# An antibody Fv on the helices and tail of HpaR

The starting design is an antibody Fv spanning two patches of HpaR, the homoprotocatechuate degradation operon regulator of Gammaproteobacteria.

Target: MPKENEILSLLLVKARESAVSCVRPILAKHEITEQQWRVIRVLSDSEDINAQRLATDSCILSPSLSRILTRLSGDGIIIRKADKTDQRAQTIRLSAKGRRLHKKLLPLVEKEYQTLTKNVGKDTVNRLLPLLQKYSEYHPARPDA

Starting design: VH: QVQLVQSGAELKKPGSSVKVSCKASGYTFTASYMNWVKQAPGQGLEWIGRIFPFDGDTHYNQDFKDKATLTVDKSTNTAYMELSSLRSEDTAVYYCARLKHGSLFDWGQGTLVTVSS VL: DIQMTQSPSTLSASVGDRVTITCKASENINNYLSWYQQKPGKAPKLLIYGASALRTGVPSRFSGSGSGTDFTLTISSLQPDDFATYYCGQRYYRGITFGQGTKVEVK

A model of the two together, with the target as the first chain:
């Protein structure tokens, strides 16, 4: 079982790379990395969210996220504001430029993922999705005691 | 828009059973745990258990393993909780709630179950 | 089971006050801690997940902090809409355990 767990961990990395590689060329044409795209996607569903939520929802570690937000802010894609009641709290939202970029890229990215789903097999993806959701809700188990 | 709509209030006698429903919409029903929570009058929140609709896998709070039975109907996107051998201490509001990001993101409106002779 | 202890049980406050509610876990739960708000006759409402992630639509005056065993919910400037009961809840291992609740009421 320990050997299978290490194999599964590597397979998840490979599966993620397989999925991400199909959209990376489109994102690169618009000078957007996959991590930047994840940030843009999370922000597209919300107005003004805090940085901690953004890190959680995008699955990007805080040091990397800080660098990504600085770059996106410098490119005019996001707006960062310090919370007036707590200077350490930041809220982030897409700018108008960022929303236009998201609207432009979303259908292109969705088309690539639709092609990937077709190639993998719709039945396979339909079975994977709930199992991966269940798996990702697990956290390190503490021993019974 | 996620919605969890629960069945209406129930008035029951001791010793009987009740089945509360929770109809889900606005998300992929099979891909999220459905949880059930008890709140007795004037009291806090107590977790009853959860079910994963894709495979029917359940986990119960030990205090409820002989009291509650959780099921789902995937064809109607509905979760059920049955409470057996009702007693006065089972009088409470019962909530269904969907797990997302390790937290109960979406809650039903609650179902009052009253047990009295 | 992991026990969650909230303090205080009841808190009297005025509009504009900074309100702090604490939650202590009996074991290390990393950041698998949530904060819920409940008003009378209503279902609980998630405010904060992952100890500090603010849910969409929740005002920025709410913040969460902490990791491990000690967690804090802060309301930087209490508003009339914030008088309610607050619960912490953990989902680190298998099940969910809630704190006993903190009622925030008008001073």
């Amino acid at each position: 079982m320990p050997k299978e767990n290490e194999i599964l961990s590597l397979l998840l990395v490979k599966a993620r790379e397989s999925a991400v590689s199909c959209v990376r060329p489109i994102l690169a044409k618009h000078e957007i990395t996959e991590q930047q795209w994840r940030v843009i996607r999370v922000l597209s569903d919300s107005e003004d969210i805090n940085a901690q939520r953004l890190a959680t929802d995008s699955c990007i570690l805080s040091p990397s996220l800080s660098r990504i937000l600085t770059r996106l802010s410098g490119d005019g894609i996001i707006i960062r504001k310090a919370d007036k009641t707590d200077q350490r709290a930041q809220t982030i939202r897409l700018s108008a430029k960022g929303r236009r970029l998201h609207k432009k890229l979303l259908p292109l990215v969705e088309k690539e993922y639709q092609t990937l789903t077709k190639n993998v097999g719709k039945d396979t993806v339909n079975r994977l999705l709930p199992l991966l959701q269940k798996y990702s809700e697990y956290h390190p188990a503490r021993p019974d005691a | 828009q996620v919605q969890l709509v629960q069945s209406g209030a129930e008035l029951k006698k001791p010793g009987s059973s009740v089945k509360v429903s929770c109809k889900a919409s606005g998300y992929t029903f099979t891909a999220s745990y459905m949880n059930w929570v008890k709140q007795a009058p004037g009291q806090g929140l107590e977790w009853i258990g959860r079910i994963f609709p894709f495979d029917g896998d359940t986990h119960y709070n030990q205090d409820f393993k002989d009291k509650a039975t959780l099921t789902v109907d995937k064809s109607t996107n509905t979760a059920y909780m049955e409470l057996s051998s009702l007693r006065s201490e089972d009088t409470a509001v019962y909530y269904c709630a969907r797990l997302k990001h390790g937290s109960l993101f979406d809650w039903g409106q609650g179902t009052l179950v009253t047990v009295s002779s | 089971d992991i026990q969650m202890t909230q303090s205080p049980s009841t808190l009297s406050a005025s509009v504009g006050d900074r309100v702090t509610i604490t939650c202590k876990a009996s074991e290390n739960i990393n950041n698998y801690l949530s904060w819920y708000q409940q008003k009378p006759g209503k279902a609980p409402k998630l405010l904060i997940y992952g100890a500090s992630a603010l849910r969409t639509g929740v005002p920025s005056r709410f913040s969460g902090s902490g990791s491990g065993t000690d967690f804090t919910l802060t309301i930087s400037s209490l508003q009339p809409d914030d008088f309610a009961t607050y619960y912490c809840g953990q989902r680190y291992y298998r099940g969910i355990t809630f704190g006993q609740g903190t009622k925030v009421e008008v001073k």

Numbering is sequential along each chain. The heavy chain rests on the target's helix around Pro130, Lys134 and Glu137. Light-chain CDR1 and CDR3 follow the target's tail through Arg142, while light-chain CDR2 and nearby framework meet a second patch around target Asn50 to Asp57.

All structures and binding effects here are computed rather than measured, and may be mistaken. Each round modifies the incumbent, the best design so far.

## The helix end and the Arg53 patch

Round 1 combines heavy-chain Asp57Leu with light-chain Arg91Ser. The aspartate forms a salt bridge with target Lys134, and the arginine hydrogen-bonds to target Glu137 and His139. The predicted effect is strongly negative. No reliable pose emerges, but losing both a charge pair and a long hydrogen-bond donor is a plausible cause.

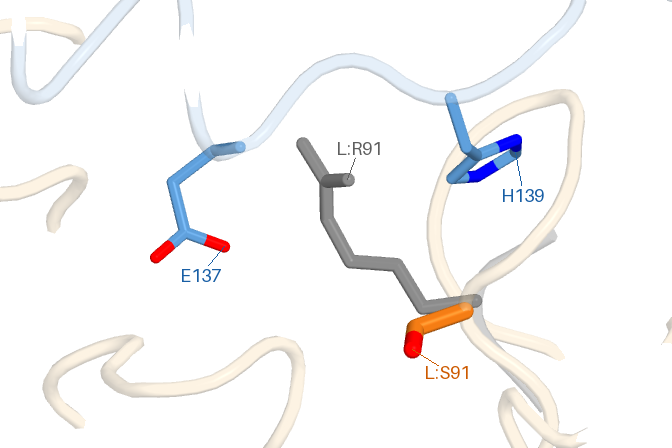
Light-chain Arg91Ser beside target Glu137 and His139, with the old side chain gray, the new one orange and target residues blue. Here and below, any dashes link polar atoms that lie close in one sampled model; the text goes by what most predictions agree on, which may be fewer bonds.

Round 2 pairs heavy-chain Leu99Ile with light-chain Ala53Val, at residues lying against target Glu137 and Arg53, respectively. The variant is expected to be a much weaker binder, and its placement is uncertain. Both new side chains branch close to the backbone, which either site may accommodate poorly.

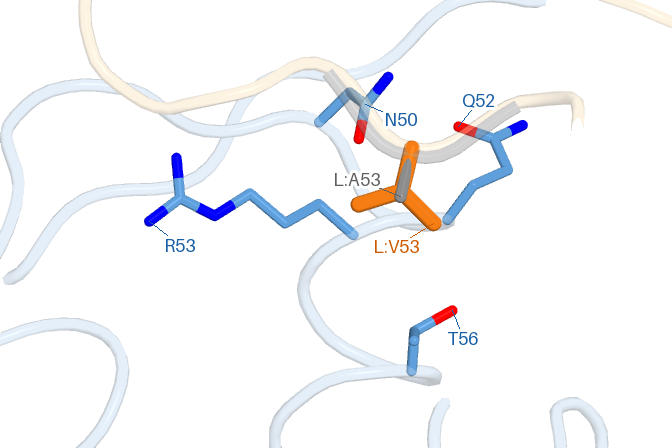
Light-chain Ala53Val with target Asn50, Gln52, Arg53 and Thr56.

Round 3 makes light-chain Tyr49Asp+Ala53Met+Leu54Thr+Tyr92Gln. Tyr49 hydrogen-bonds to target Arg53 and Asp57 and packs against Arg53 and Thr56. Ala53 touches target Arg53, Leu54's backbone bonds to target Asn50 and Arg53, and Tyr92 grazes target His139 and Pro140. The predicted effect is negative, with no dependable pose. Replacing a ring with a negative charge near target Asp57 may contribute.

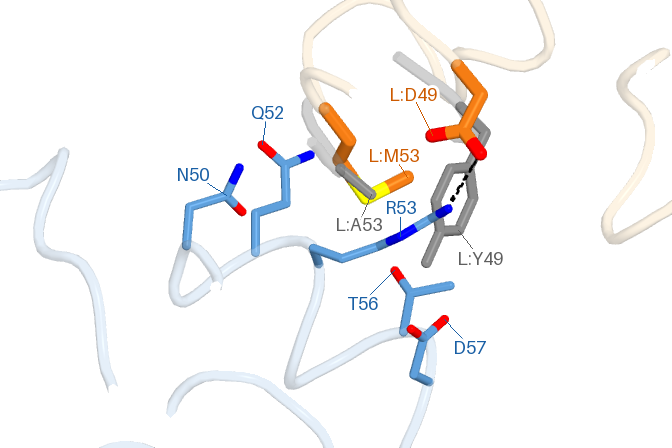
Light-chain Ala53Met+Tyr49Asp with target Asn50, Gln52, Arg53, Thr56 and Asp57.

Round 4 joins heavy-chain Ala31Ile to light-chain Ser52Asn+Arg91Lys+Tyr93His. Ala31 rests on target Pro130, Ser52 meets target Asn50 and Gln52, Arg91 bonds to target Glu137 and His139, and Tyr93 covers target Ala141 and Arg142. A much weaker binder is expected. Without a credible pose the cause is unresolved, though keeping a positive charge at light-chain 91 does not rescue this combination.

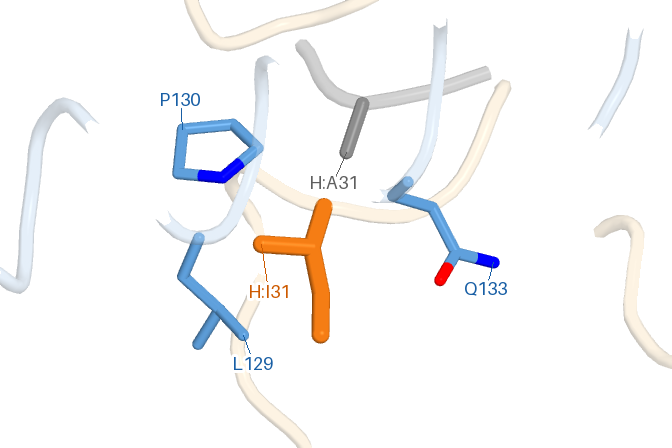
Heavy-chain Ala31Ile with target Leu129, Pro130 and Gln133.

Round 5 tries heavy-chain Leu99His with light-chain Leu54His+Arg91Leu+Tyr92His. Leu99 and Arg91 both contact target Glu137, Leu54 bonds to the Arg53 patch, and Arg91 and Tyr92 reach target His139. The predicted effect is sharply negative, and no convincing complex forms. Leucine cannot supply arginine's side-chain hydrogen bonds, which is one possible explanation.

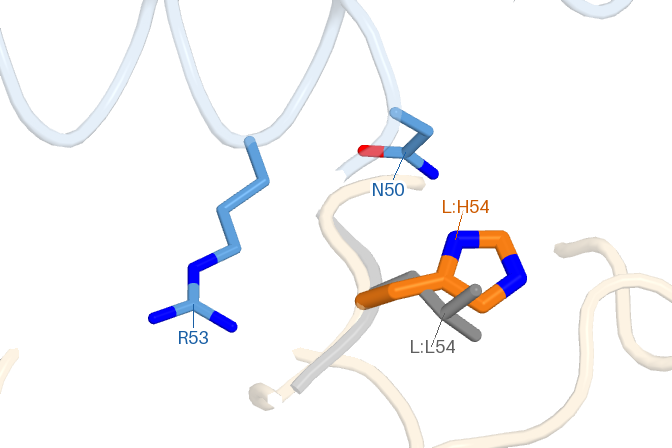
Light-chain Leu54His with target Asn50 and Arg53.

## Around Glu137 and Gln52

Round 6 couples heavy-chain Leu99Gln with light-chain Ser52Ala. The leucine packs against target Glu137, while the serine touches target Gln52 and bonds through its backbone to target Asn50. This variant is expected to be a stronger binder and becomes the incumbent. Gln99 now hydrogen-bonds to Glu137, and Ala52 keeps the serine's contacts. An amide probably suits the carboxylate better than a hydrocarbon does, although neither substitution is tested alone.

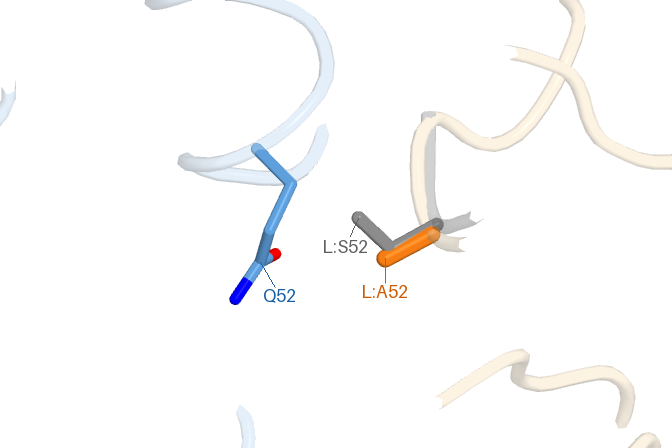
Light-chain Ser52Ala beside target Gln52.

Round 7 brings heavy-chain Ala31Ile together with light-chain Ala52Asn+Ala53Thr+Arg94Ser. The alanines contact, in order, target Pro130, Asn50 and Gln52, and Arg53; Arg94 has no lasting partner. The predicted effect is strongly negative. The pose is unreliable, but enlarging two neighboring light-chain alanines may crowd the Arg53 patch.

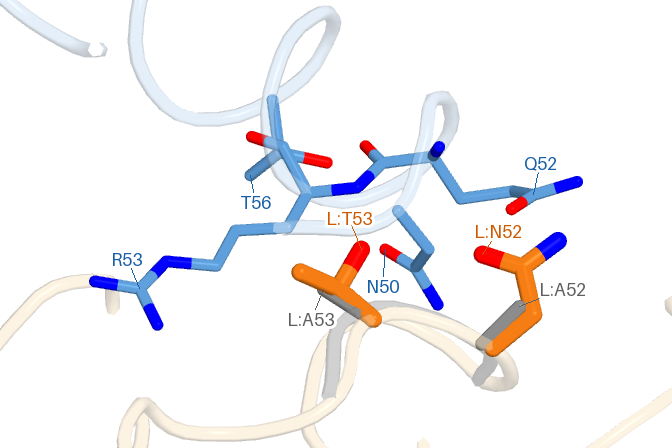
Light-chain Ala53Thr+Ala52Asn with target Asn50, Gln52, Arg53 and Thr56.

Round 8 introduces heavy-chain Ala31Val+Lys100Arg+His101Arg and light-chain Ala53Ser. The alanines lie against target Pro130 and Arg53, respectively. Lys100 only brushes target Glu137, to which His101 makes a backbone hydrogen bond. The result is expected to be a far weaker binder. Arginine might seem suited to an acidic neighbor, but no trustworthy pose is available to explain the loss.

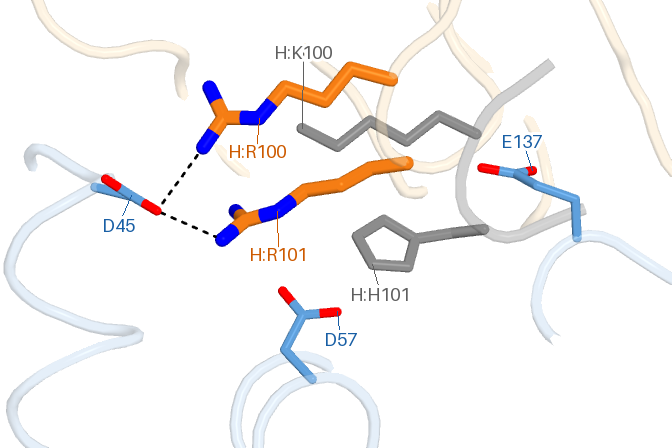
Heavy-chain His101Arg+Lys100Arg with target Asp45, Asp57 and Glu137.

## The Pro130 face

Round 9 makes heavy-chain Ala31Leu+Phe52Tyr+Phe54Tyr and light-chain Thr56Gln. All three heavy-chain residues touch target Pro130, with Phe52 also on Lys134 and Phe54 on Arg127 and Leu131. The threonine hydrogen-bonds to target Arg53. The predicted effect is positive, and all four substitutions are carried forward.

Leu31 extends to target Leu129, Tyr52 adds a hydrogen bond to the Pro130 backbone, and Gln56 retains the Arg53 bond. Tyr54 packs only on Pro130, and light-chain Tyr49 and Leu54 each lose a contact with target Arg53. The added packing and hydrogen bond may outweigh these losses.

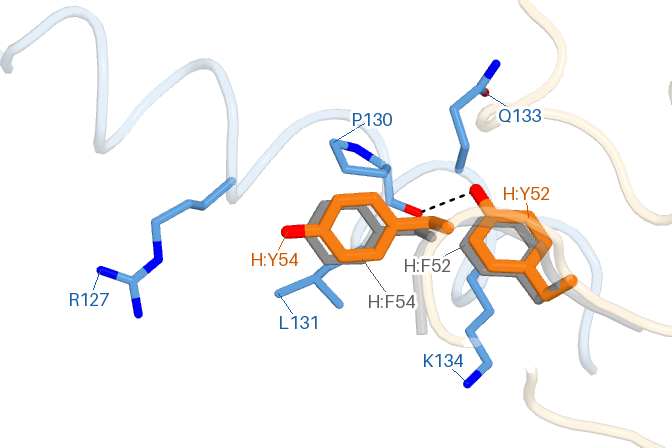
Heavy-chain Phe52Tyr+Phe54Tyr with target Arg127, Pro130, Leu131, Gln133 and Lys134.

Round 10 applies heavy-chain Tyr52Thr+Tyr54Glu. Both rings rest on target Pro130, and Tyr52 also bonds to its backbone and lies against Lys134. A much weaker binder is expected, with no well-defined pose. Small or charged side chains probably cannot replace the broad surface that aromatic rings offer a proline.

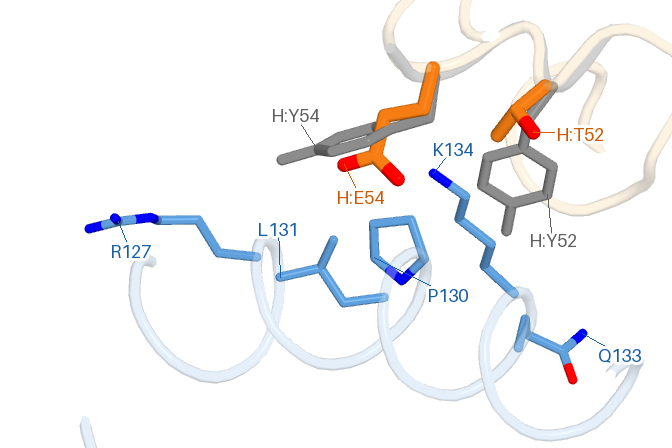
Heavy-chain Tyr52Thr+Tyr54Glu with target Arg127, Pro130, Leu131, Gln133 and Lys134.

Round 11 combines heavy-chain Tyr52Arg+Lys100Gly with light-chain Arg91Asn+Tyr93His. Tyr52 engages target Pro130 and Lys134, Lys100 skims target Glu137, Arg91 bonds to target Glu137 and His139, and Tyr93 covers target Ala141 and Arg142. The predicted effect is heavily negative and the placement doubtful. Repulsion between the new arginine and Lys134 could contribute, as could the loss of Arg91.

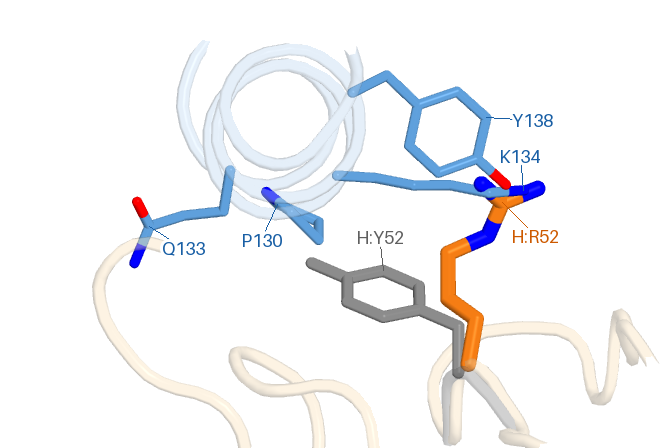
Heavy-chain Tyr52Arg with target Pro130, Gln133, Lys134 and Tyr138.

Round 12 restores starting residues through heavy-chain Tyr52Phe+Tyr54Phe and light-chain Ala52Ser+Gln56Thr. The tyrosines sit on target Pro130, the alanine meets target Asn50 and Gln52, and the glutamine bonds to target Arg53. The variant is expected to be a weaker binder. Ring packing and the Arg53 bond persist, and light-chain Tyr49 regains its packing on Arg53. However, the hydrogen bonds to target Pro130 and Asn50 from the two position-52 residues disappear, which may together explain the decline.

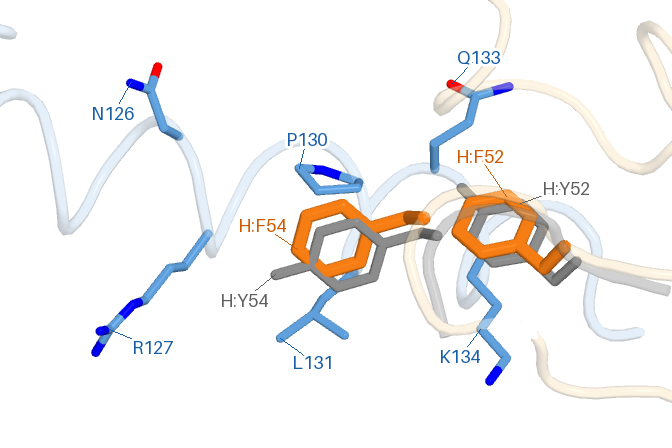
Heavy-chain Tyr52Phe+Tyr54Phe with target Asn126, Arg127, Pro130, Leu131, Gln133 and Lys134.

## Where the helix meets the tail

Round 13 joins heavy-chain Gly102His to light-chain Leu54Gln+Arg55His+Arg94Asn. The glycine makes a backbone hydrogen bond to target Glu137. Leu54 and Arg55 only graze the Arg53 patch, and Arg94 has no stable contact. The predicted effect is positive, giving a new incumbent.

His102 keeps the backbone bond, adds one to the backbone of target Ser136, and packs against Glu137 and His139. Gln54's backbone bonds to target Asn50, Asn94 touches target Ala141, and His55 stays peripheral. Histidine appears to fill space that glycine leaves empty, though the credit belongs to the set.

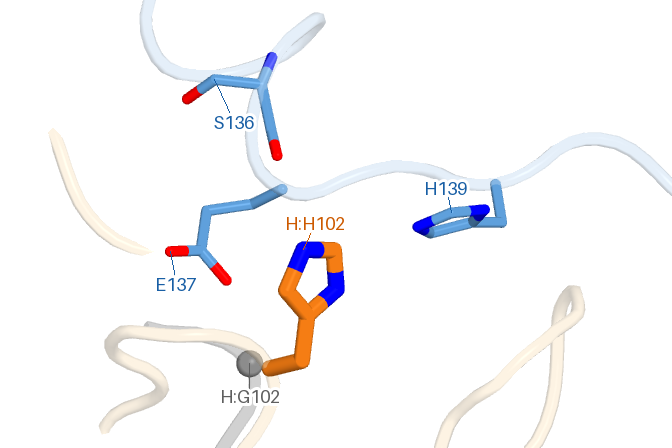
Heavy-chain Gly102His with target Ser136, Glu137 and His139.

Round 14 makes heavy-chain Arg50Tyr+Tyr52Phe and light-chain Tyr92Phe+Asn94Tyr. Arg50 has no regular partner, while Tyr52 packs on target Pro130 and Lys134 and bonds to both backbones. Tyr92's backbone bonds to target His139, and Asn94 touches target Ala141. The predicted effect is about neutral, so the incumbent stays. Tyr50 finds no steady contact, Phe52 and Phe92 pack without the hydrogen bonds, and Tyr94 still meets Ala141. Heavy-chain 52 may therefore need its ring more than its hydroxyl.

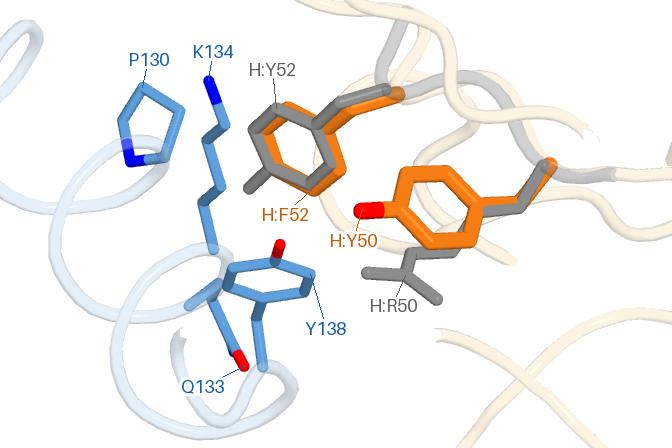
Heavy-chain Tyr52Phe+Arg50Tyr with target Pro130, Gln133, Lys134 and Tyr138.

## The whole interface

The best design is that of round 13, which also carries the substitutions of rounds 6 and 9. It is expected to be a much stronger binder than the starting design, with moderate confidence in its modelled interface.

Final design: VH: QVQLVQSGAELKKPGSSVKVSCKASGYTFTLSYMNWVKQAPGQGLEWIGRIYPYDGDTHYNQDFKDKATLTVDKSTNTAYMELSSLRSEDTAVYYCARQKHHSLFDWGQGTLVTVSS VL: DIQMTQSPSTLSASVGDRVTITCKASENINNYLSWYQQKPGKAPKLLIYGAAAQHQGVPSRFSGSGSGTDFTLTISSLQPDDFATYYCGQRYYNGITFGQGTKVEVK

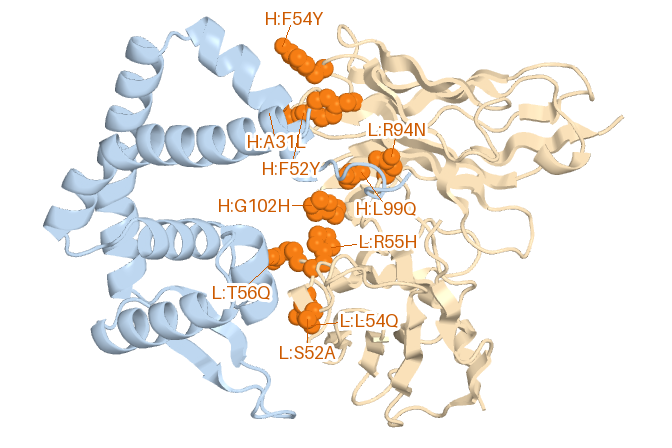
The final complex, with the target pale blue, the binder pale orange and side chains that differ from the start as orange spheres.

On the target's Pro130 face, the predictions favor aromatic rings at heavy-chain 52 and 54, with leucine at 31. Target Lys134 is paired with heavy-chain Asp55 and Asp57. Around target Glu137, they favor hydrogen-bonding side chains: heavy-chain Gln99 and His102, and light-chain Arg91. The tail is held by light-chain Tyr32 and Tyr93, with Glu27 countering target Arg142. At the Arg53 patch, the favored light-chain pattern is Tyr49, small alanines at 52 and 53, and a hydrogen-bond partner at 56.

The predictions argue against replacing light-chain Arg91, enlarging light-chain Ala53, placing asparagine at light-chain 52, removing the rings over target Pro130, or using valine or isoleucine at heavy-chain 31. Each of these appears only alongside other substitutions, so its individual cost remains an inference.